# Editing a minibinder against a PadR domain

Our target is a bacterial transcription regulator PadR N-terminal domain-containing protein.

Target sequence: MSIDAAGILERKNTDSMTTIKLETKATAMQQEAYWENLVKRSLCRFLLLAQLDKGPLHGYGINQAIKEACQGCCEPTEAMVYSTMKELQDGGYVDCRMEEHQGRQRRVCWLTESGQEAFKAAARVWQRMLPTVQGYVELALYEDK

Starting minibinder: PPPDFDADEFWDIFEFVWDNRGNREGRRLLRRFLASEDPDEFKPAAYAAWEWMNTPEGRRLRRRAARR

The predicted pose of the binder on its target:
């Protein structure tokens, strides 16, 4: 077993994530939907960290905050949101607690200190990449060929 | 007829499947949740997961989790 470039031991104990991708109907790369799906998966973690950095949120509020942040583009599915939240909890970046609200239990979640550090690290990476991405977008869409 | 779940209940159902993704049925249900890019497919997947939670196997898994 070797450690990948991210420093994580990368022996997958299951093929489930690979199988999940193989079960998804393939979308041709010429379709915008192909790229929207990649973007939503890439940004879901960053956007969740960003929304939780603003303060604690409950389950309904988390879904609403992501929907509003995406403004009709590249919105993660509810399953992506929940799976990403579980990954963040398992990694120690998010804590959640059940609390009573008007006779019902609700889940409230917030960033840990490690989660705040992770958000800033992700933001630094995006800060470096955004000018390059914009430049190639302008080359592809707005420059004569 | 399936219950009308609120958002916290849907999250709890998803969490049960996630926490039991090592189990064959849990893994199957998780794949169903994650393979769909159609928002309208979340509820059917959640109802299937809820049905599993109420089988003898699901009840055993829920009882084991409650002891921790």
């Amino acid at each position: 077993m070797s450690i990948d470039a991210a420093g994580i031991l990368e022996r997958k104990n299951t093929d489930s994530m690979t199988t999940i991708k193989l079960e998804t109907k393939a979308t041709a790369m010429q379709q915008e939907a192909y790229w929207e799906n990649l973007v939503k998966r890439s940004l879901c973690r960053f956007l969740l960290l960003a929304q939780l950095d603003k303060g604690p949120l409950h389950g309904y509020g988390i879904n609403q905050a992501i929907k509003e942040a995406c403004q009709g583009c590249c919105e993660p599915t509810e399953a992506m949101v929940y799976s990403t939240m579980k990954e963040l909890q398992d990694g120690g970046y998010v804590d959640c607690r059940m609390e009573e609200h008007q006779g019902r239990q609700r889940r409230v979640c917030w960033l840990t200190e490690s989660g705040q550090e992770a958000f800033k690290a992700a933001a630094r990476v995006w800060q470096r990449m955004l000018p390059t991405v914009q430049g190639y977008v302008e080359l592809a869409l707005y420059e004569d060929k | 007829p399936p219950p009308d779940f609120d958002a916290d209940e849907f999250w709890d159902i998803f969490e049960f499947v996630w926490d039991n993704r090592g189990n064959r049925e849990g893994r199957r249900l998780l794949r169903r949740f994650l393979a769909s890019e159609d928002p309208d497919e979340f509820k059917p997947a959640a109802y299937a997961a809820w049905e599993w939670m109420n089988t003898p196997e699901g009840r055993r898994l829920r009882r084991r989790a409650a002891r921790r």

Every structure and binding effect we discuss is computed, and none has been measured.

## 1. S36T

In terms of predicted binding, S36T is neither a gain nor a loss relative to the current lead, our starting design. S36 sits in a binder loop and only grazes the target's T77. Threonine keeps the hydroxyl, adds a methyl and grazes the same residue, so we stay with serine.

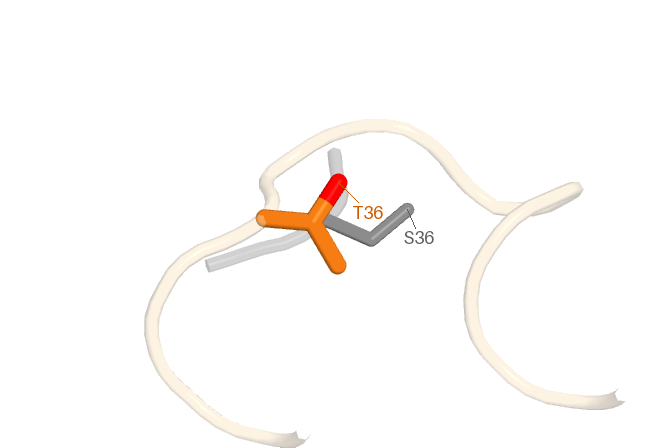
S36T, with no target residue close enough to draw; in the close-ups, old side chains are gray, new ones orange and target residues blue. Here and below, any dashes link polar atoms that lie close in one sampled model; the text follows the consensus of the predictions, so the two can differ.

## 2. W11F, W18H, R31I and F33Q

According to the prediction, the variant with W11F, W18H, R31I and F33Q binds the target worse than the current lead. In the binder's first helix, W11 nestles among target G59, I62, Y82, M85, R107 and C109, while W18 lies against S83, K86 and E87. In its second helix, R31 meets target I20 and F33 brushes A79. The variant cannot be placed reliably, so we can neither read its contacts nor single out an edit.

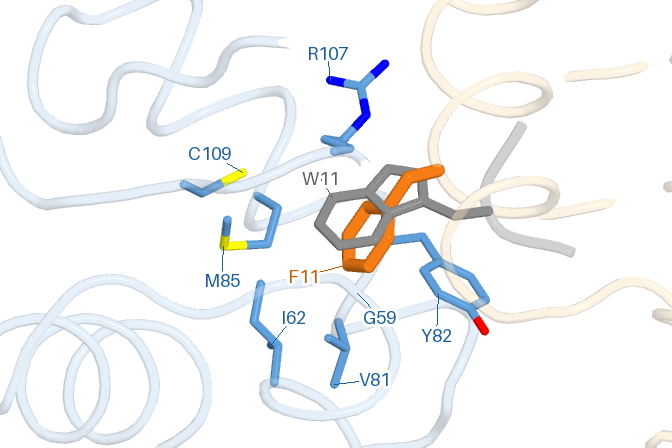
W11F, with target residues including I62, Y82, M85 and R107.

## 3. E15Q

Relative to the current lead, E15Q makes the predicted interaction weaker. The binder's E15, in the first helix, forms salt bridges with target K86 and R107. Glutamine has nearly the same shape but no charge, and the variant's position on the target becomes uncertain. We can infer that the negative charge matters here.

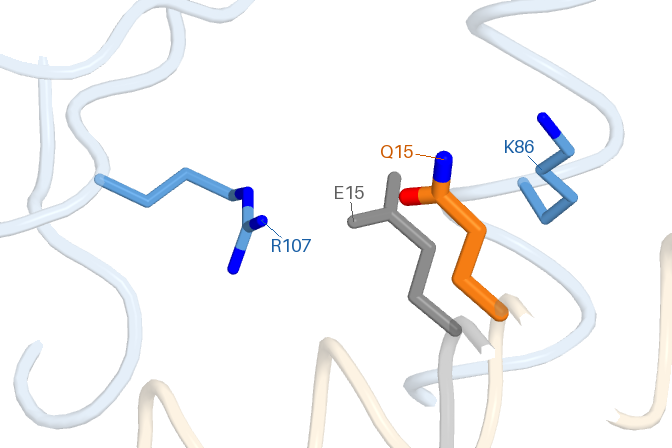
E15Q, with target K86 and R107.

## 4. D8E

In terms of modelled binding, D8E leaves us level with the current lead. D8, in the binder's first helix, rests against target R106 and hydrogen-bonds to the backbone of R107. The longer glutamate keeps both and adds a salt bridge to R107. Meanwhile, binder W11 loses touch with target I62 and C109, and binder F14 trades A79 for K86. Gains and losses may cancel, and we keep aspartate.

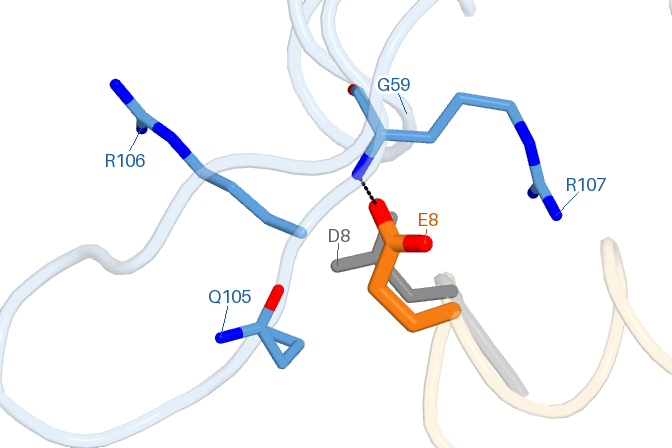
D8E, with the old binder laid onto the new pose, beside target G59, Q105, R106 and R107.

## 5. L34E

According to the prediction, the L34E variant binds about as well as the current lead. L34, in the binder's second helix, leans on target A79. Glutamate hardly reaches it, and the salt bridge from binder E37 to target R41 disappears. Neither contact seems essential, and the lead is unchanged.

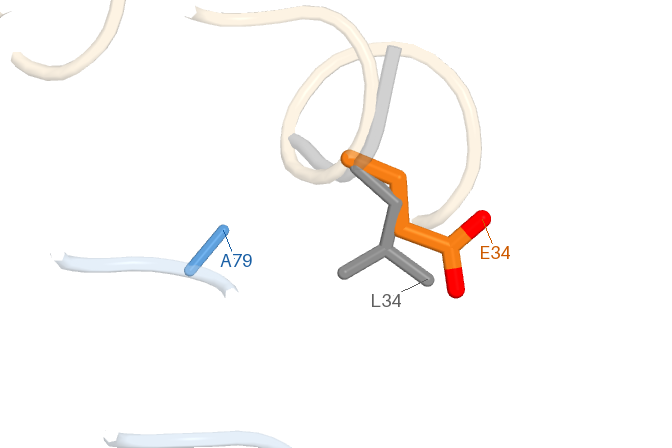
L34E, with the old binder laid onto the new pose, beside target A79.

## 6. E9P, D12N, L34F and F42T

Relative to the current lead, E9P, D12N, L34F and F42T together weaken the predicted interaction. The binder's E9 has no lasting target contact, but proline can disrupt the helix it sits in. D12N removes the charge that pairs with target R107, and L34F adds bulk beside A79. F42T, in the third helix, removes a ring that lies against target E78, A79 and Y82. With no dependable pose, we cannot apportion the loss.

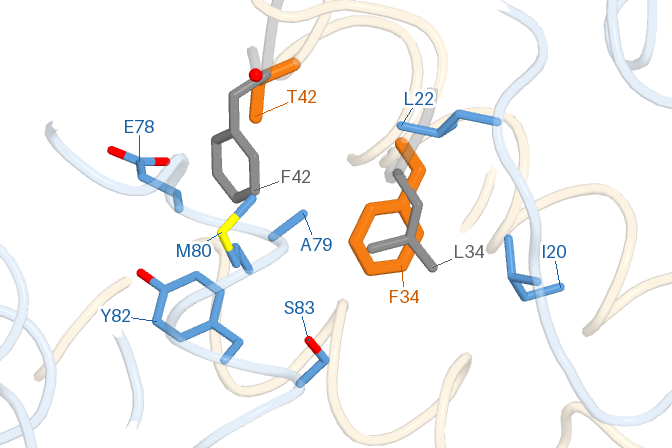
L34F and F42T, with target residues including E78, A79, Y82 and S83.

## 7. W11D

In terms of predicted binding, W11D is a step backward from the current lead, and its placement is uncertain. Think of what surrounds the binder's tryptophan: target I62, Y82 and M85 offer a largely nonpolar surface. Aspartate is too short to cover it, and burying a charge is costly. Even with the target's R107 nearby, this site appears to want a hydrophobic partner.

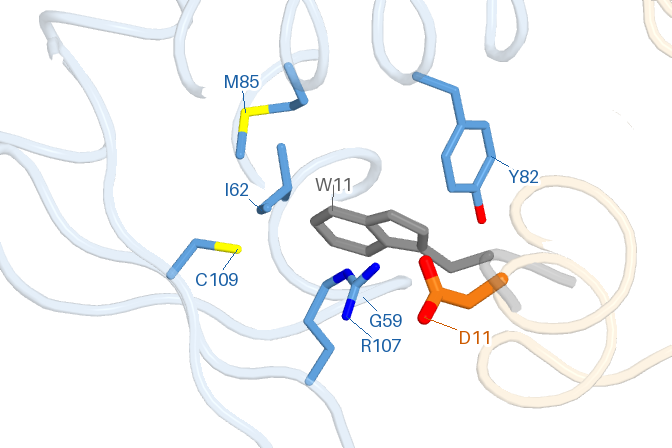
W11D, with target G59, I62, Y82, M85, R107 and C109.

## 8. F14L

According to the prediction, the F14L variant binds worse than the current lead. F14, about a helical turn beyond W11 on the binder, presses against target A79, Y82 and S83. Leucine is also hydrophobic, yet no reliable pose emerges. The size and flat face of the ring probably matter.

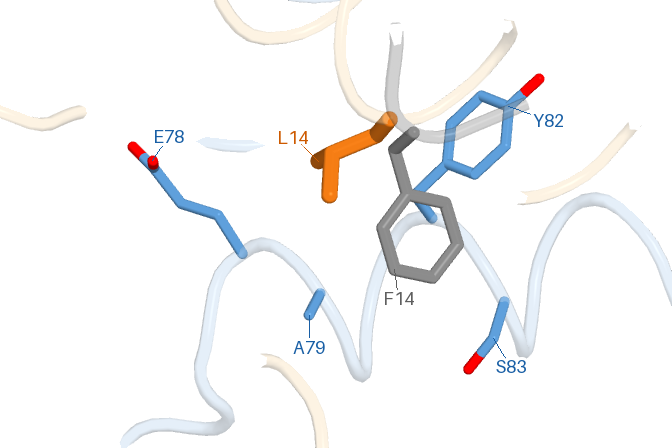
F14L, with target E78, A79, Y82 and S83.

## 9. F42Q

Relative to the current lead, F42Q makes the computed interaction weaker. From the binder's third helix, F42 covers target E78, A79 and Y82, sharing part of that surface with F14. With flexible, polar glutamine, the complex is no longer modelled with confidence. This patch likely needs broad nonpolar cover.

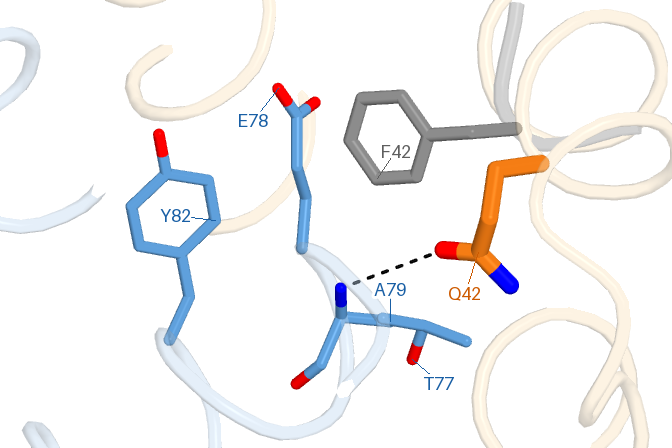
F42Q, with target T77, E78, A79 and Y82.

## 10. W11F

In terms of predicted binding, W11F is an improvement over the current lead. Phenylalanine keeps contact with target Y82, M85 and R107, gives up G59, I62 and C109, and picks up K86. Elsewhere, binder D8 gains a hydrogen bond to the backbone of target G59, and binder R21 a salt bridge to target D90.

Unlike aspartate, the smaller ring preserves aromatic packing, and it may let the helix settle more comfortably. The loss in design 2 therefore seems to come from the other edits or their combination. We carry W11F forward.

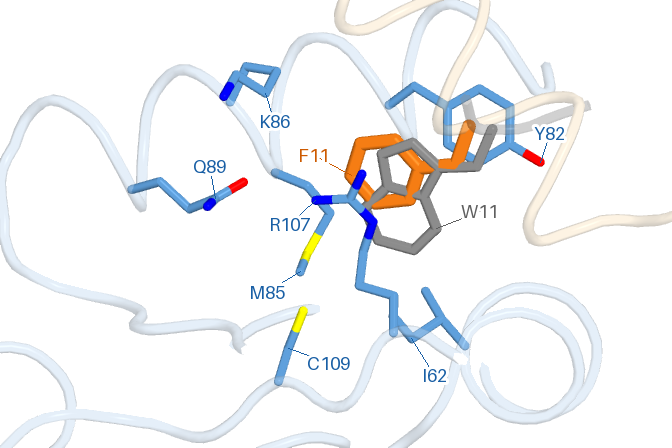
W11F, with target residues including Y82, M85, K86 and R107.

## 11. A7G

According to the prediction, the A7G variant binds better than the current lead. In the binder's first helix, A7 touches target Y60, and its backbone hydrogen-bonds to Y82. Glycine only skims G59, Y60 and Y82. But look next door: binder D8 now lies against target Y60 and shifts its hydrogen bond from the backbone of G59 to that of Y60, while binder D6 gains a salt bridge to R106.

Glycine usually costs helix stability, but here losing the methyl may give its neighbours room to engage. A7G joins the lead.

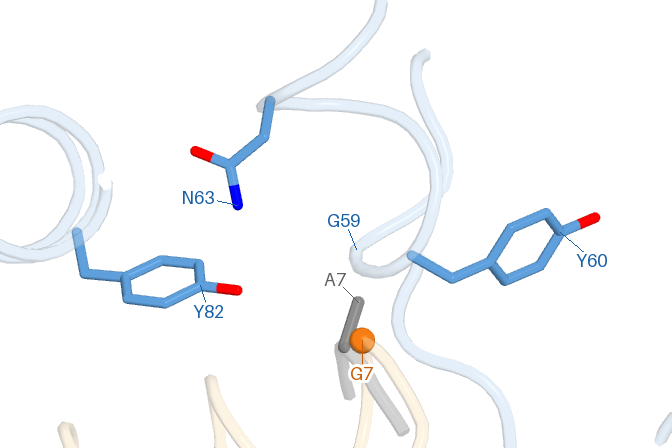
A7G, with target G59, Y60, N63 and Y82.

## 12. L34E

Relative to the current lead, L34E makes the predicted interaction stronger, and we keep it. As in design 5, glutamate loosens the contact with target A79, and binder E37 loses its salt bridge to target R41. Binder F33 also slips away from A79. These losses do not explain the gain. Notice, though, that an edit that was neutral in the starting design helps once W11F and A7G are present.

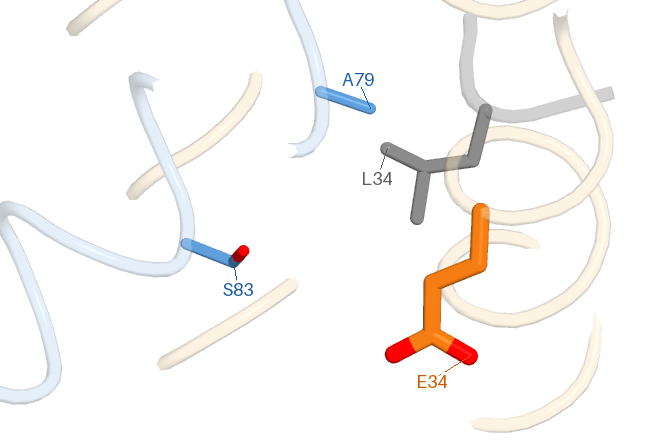
L34E, with target A79 and S83.

## 13. P39A

In terms of computed binding, P39A is neither a gain nor a loss relative to the current lead. P39, in the binder's third helix, only brushes target E78, and alanine does the same. Proline's rigidity seems unimportant to the interface, and the lead stands.

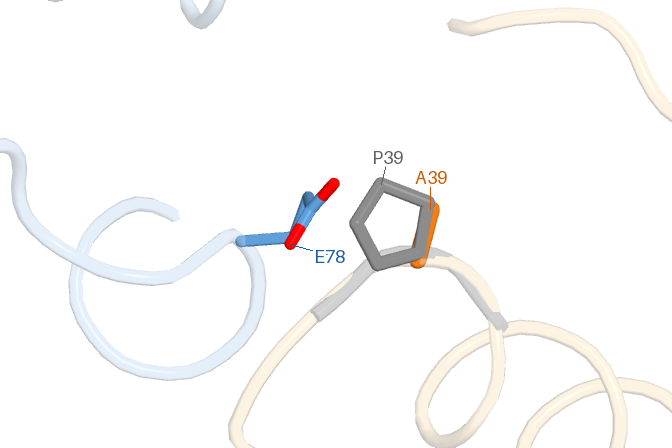
P39A, with target E78.

## 14. G7Q, D8M, D19F and R21T

According to the prediction, the variant with G7Q, D8M, D19F and R21T binds far worse than the current lead. G7Q adds bulk beside target G59, Y60 and Y82. D8M removes the carboxylate that pairs with target R106 and hydrogen-bonds to the nearby backbone. D19F, in the binder's first helix, and R21T, in the following loop, remove the charges paired with target K86 and D90. No trustworthy pose remains. Crowding and lost polar contacts are both plausible, but we cannot separate them.

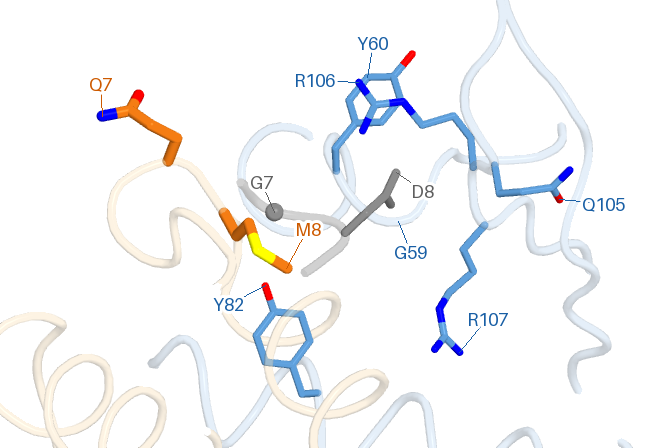
D8M and G7Q, with the variant laid onto the earlier design's pose, beside target residues including G59, Y60, R106 and R107.

## 15. G7E, F11W, A35N and F42A

Relative to the current lead, G7E, F11W, A35N and F42A together make the predicted interaction much weaker, leaving the pose unresolved. G7E puts a charged side chain near target Y60, and F11W restores the larger ring beside Y82 and M85. The binder's A35, in the second helix, has no persistent contact, while F42A strips the cover from target E78, A79 and Y82. Earlier single edits cast suspicion on positions 7, 11 and 42, but none is isolated here.

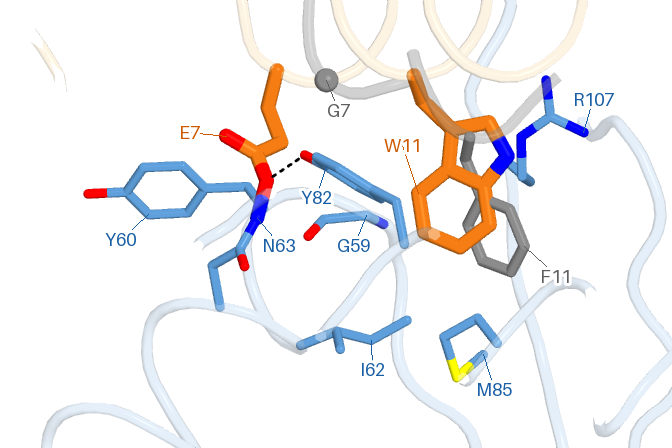
F11W and G7E, with target residues including Y60, I62, Y82 and M85.

## 16. F10L

In terms of predicted binding, F10L is on a par with the current lead. F10, in the binder's first helix, rests against target Y82, and so does leucine. Compare position 14, where the same swap hurts the prediction: here an aliphatic side chain seems sufficient. The lead stays as it is.

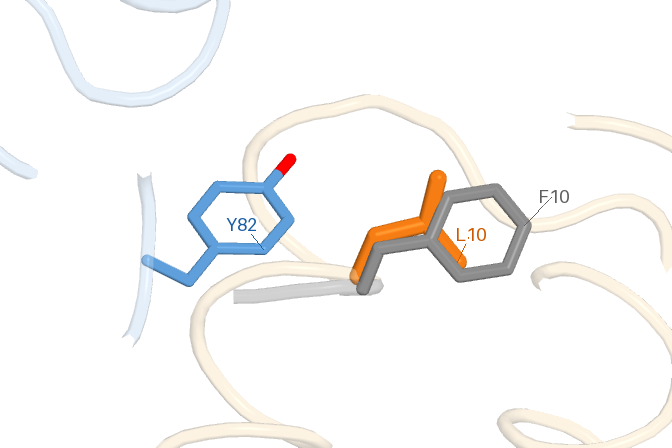
F10L, with target Y82.

## 17. F10L, S36T, P39A and K43R

According to the prediction, the variant with F10L, S36T, P39A and K43R binds better than the current lead, and we carry all four edits forward. The binder's L10 still meets target Y82, T36 still grazes T77 and A79, and A39 still brushes E78. Position 43, in the third helix, has no steady contact as lysine or arginine. Binder D6 even loses its salt bridge to target R106.

The contacts leave this gain unexplained. The first three edits each made little difference alone, but K43R has no separate test, so the credit belongs to the set.

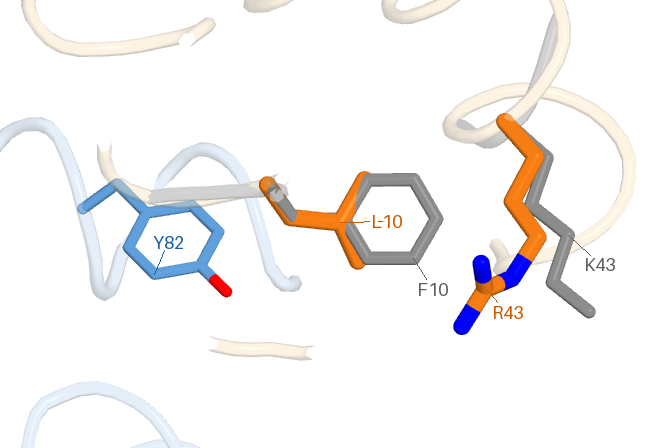
F10L and K43R, with target Y82.

## 18. F14L, E15D, R21N and A39G

Relative to the current lead, F14L, E15D, R21N and A39G together make the predicted interaction far weaker. The binder's L14 keeps target Y82 but loses A79, S83 and K86. The shorter D15 retains the salt bridges to K86 and R107, but no longer lies snugly against K86. N21 loses the salt bridge to target D90, and G39 loses touch with E78.

Binder W18 also gives up its contact with target E87 and its hydrogen bond to D90. New contacts from binder D6 to target R106 and binder D8 to G59 apparently cannot compensate. The result agrees with design 8, though F14L need not be the only cause.

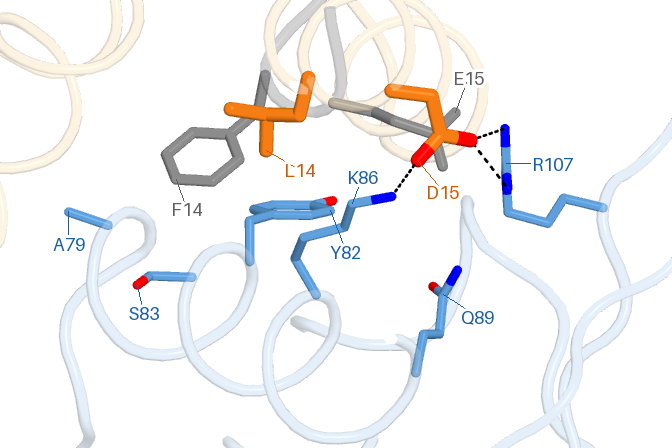
E15D and F14L, with target residues including A79, Y82, S83, K86 and R107.

## What this target wants

Our best overall is design 17, which carries A7G, F10L, W11F, L34E, S36T, P39A and K43R. It is predicted to bind far better than the starting design, with a confidently modelled interface.

Final sequence: PPPDFDGDELFDIFEFVWDNRGNREGRRLLRRFEATEDADEFRPAAYAAWEWMNTPEGRRLRRRAARR

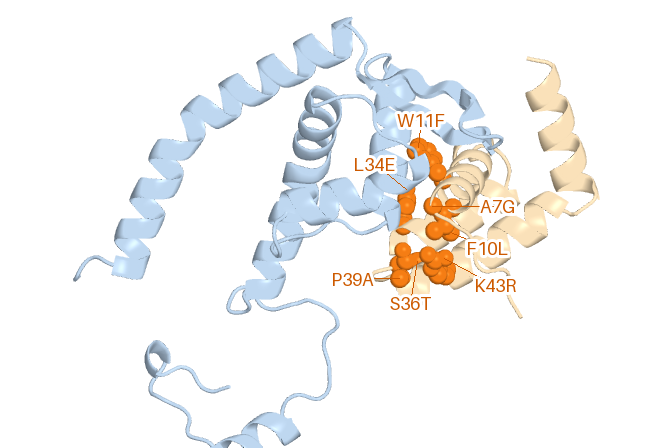
The whole final complex, with the target pale blue, the binder pale orange and side chains that differ from the start as orange spheres.

The predictions favor a binder whose first helix carries most of the interface, with aromatic rings gathered around the target's Y82. At binder position 11, facing target I62, Y82, M85 and R107, they prefer phenylalanine to tryptophan. They also favor phenylalanine at 14 and 42, over the target's A79 and Y82. Position 10 accepts leucine, and position 7 does better with glycine than alanine. Binder W18 extends the contact along target S83, K86 and E87, though it is never edited alone.

Around that core, the predictions favor complementary charges. The clearest case is binder E15, between target K86 and R107. Binder D8, D12 and D19 pair with target R106, R107 and K86 respectively, and binder R21 with target D90, although no single edit tests the need for those charges. Binder positions 34, 36 and 39 are more forgiving, and their effects can depend on the rest of the sequence.

The predictions argue against aspartate at 11, leucine at 14, a neutral amide at 15 and a polar replacement at 42. On weaker evidence, from combined edits, they also discourage long side chains at 7 and removing several salt bridges at once.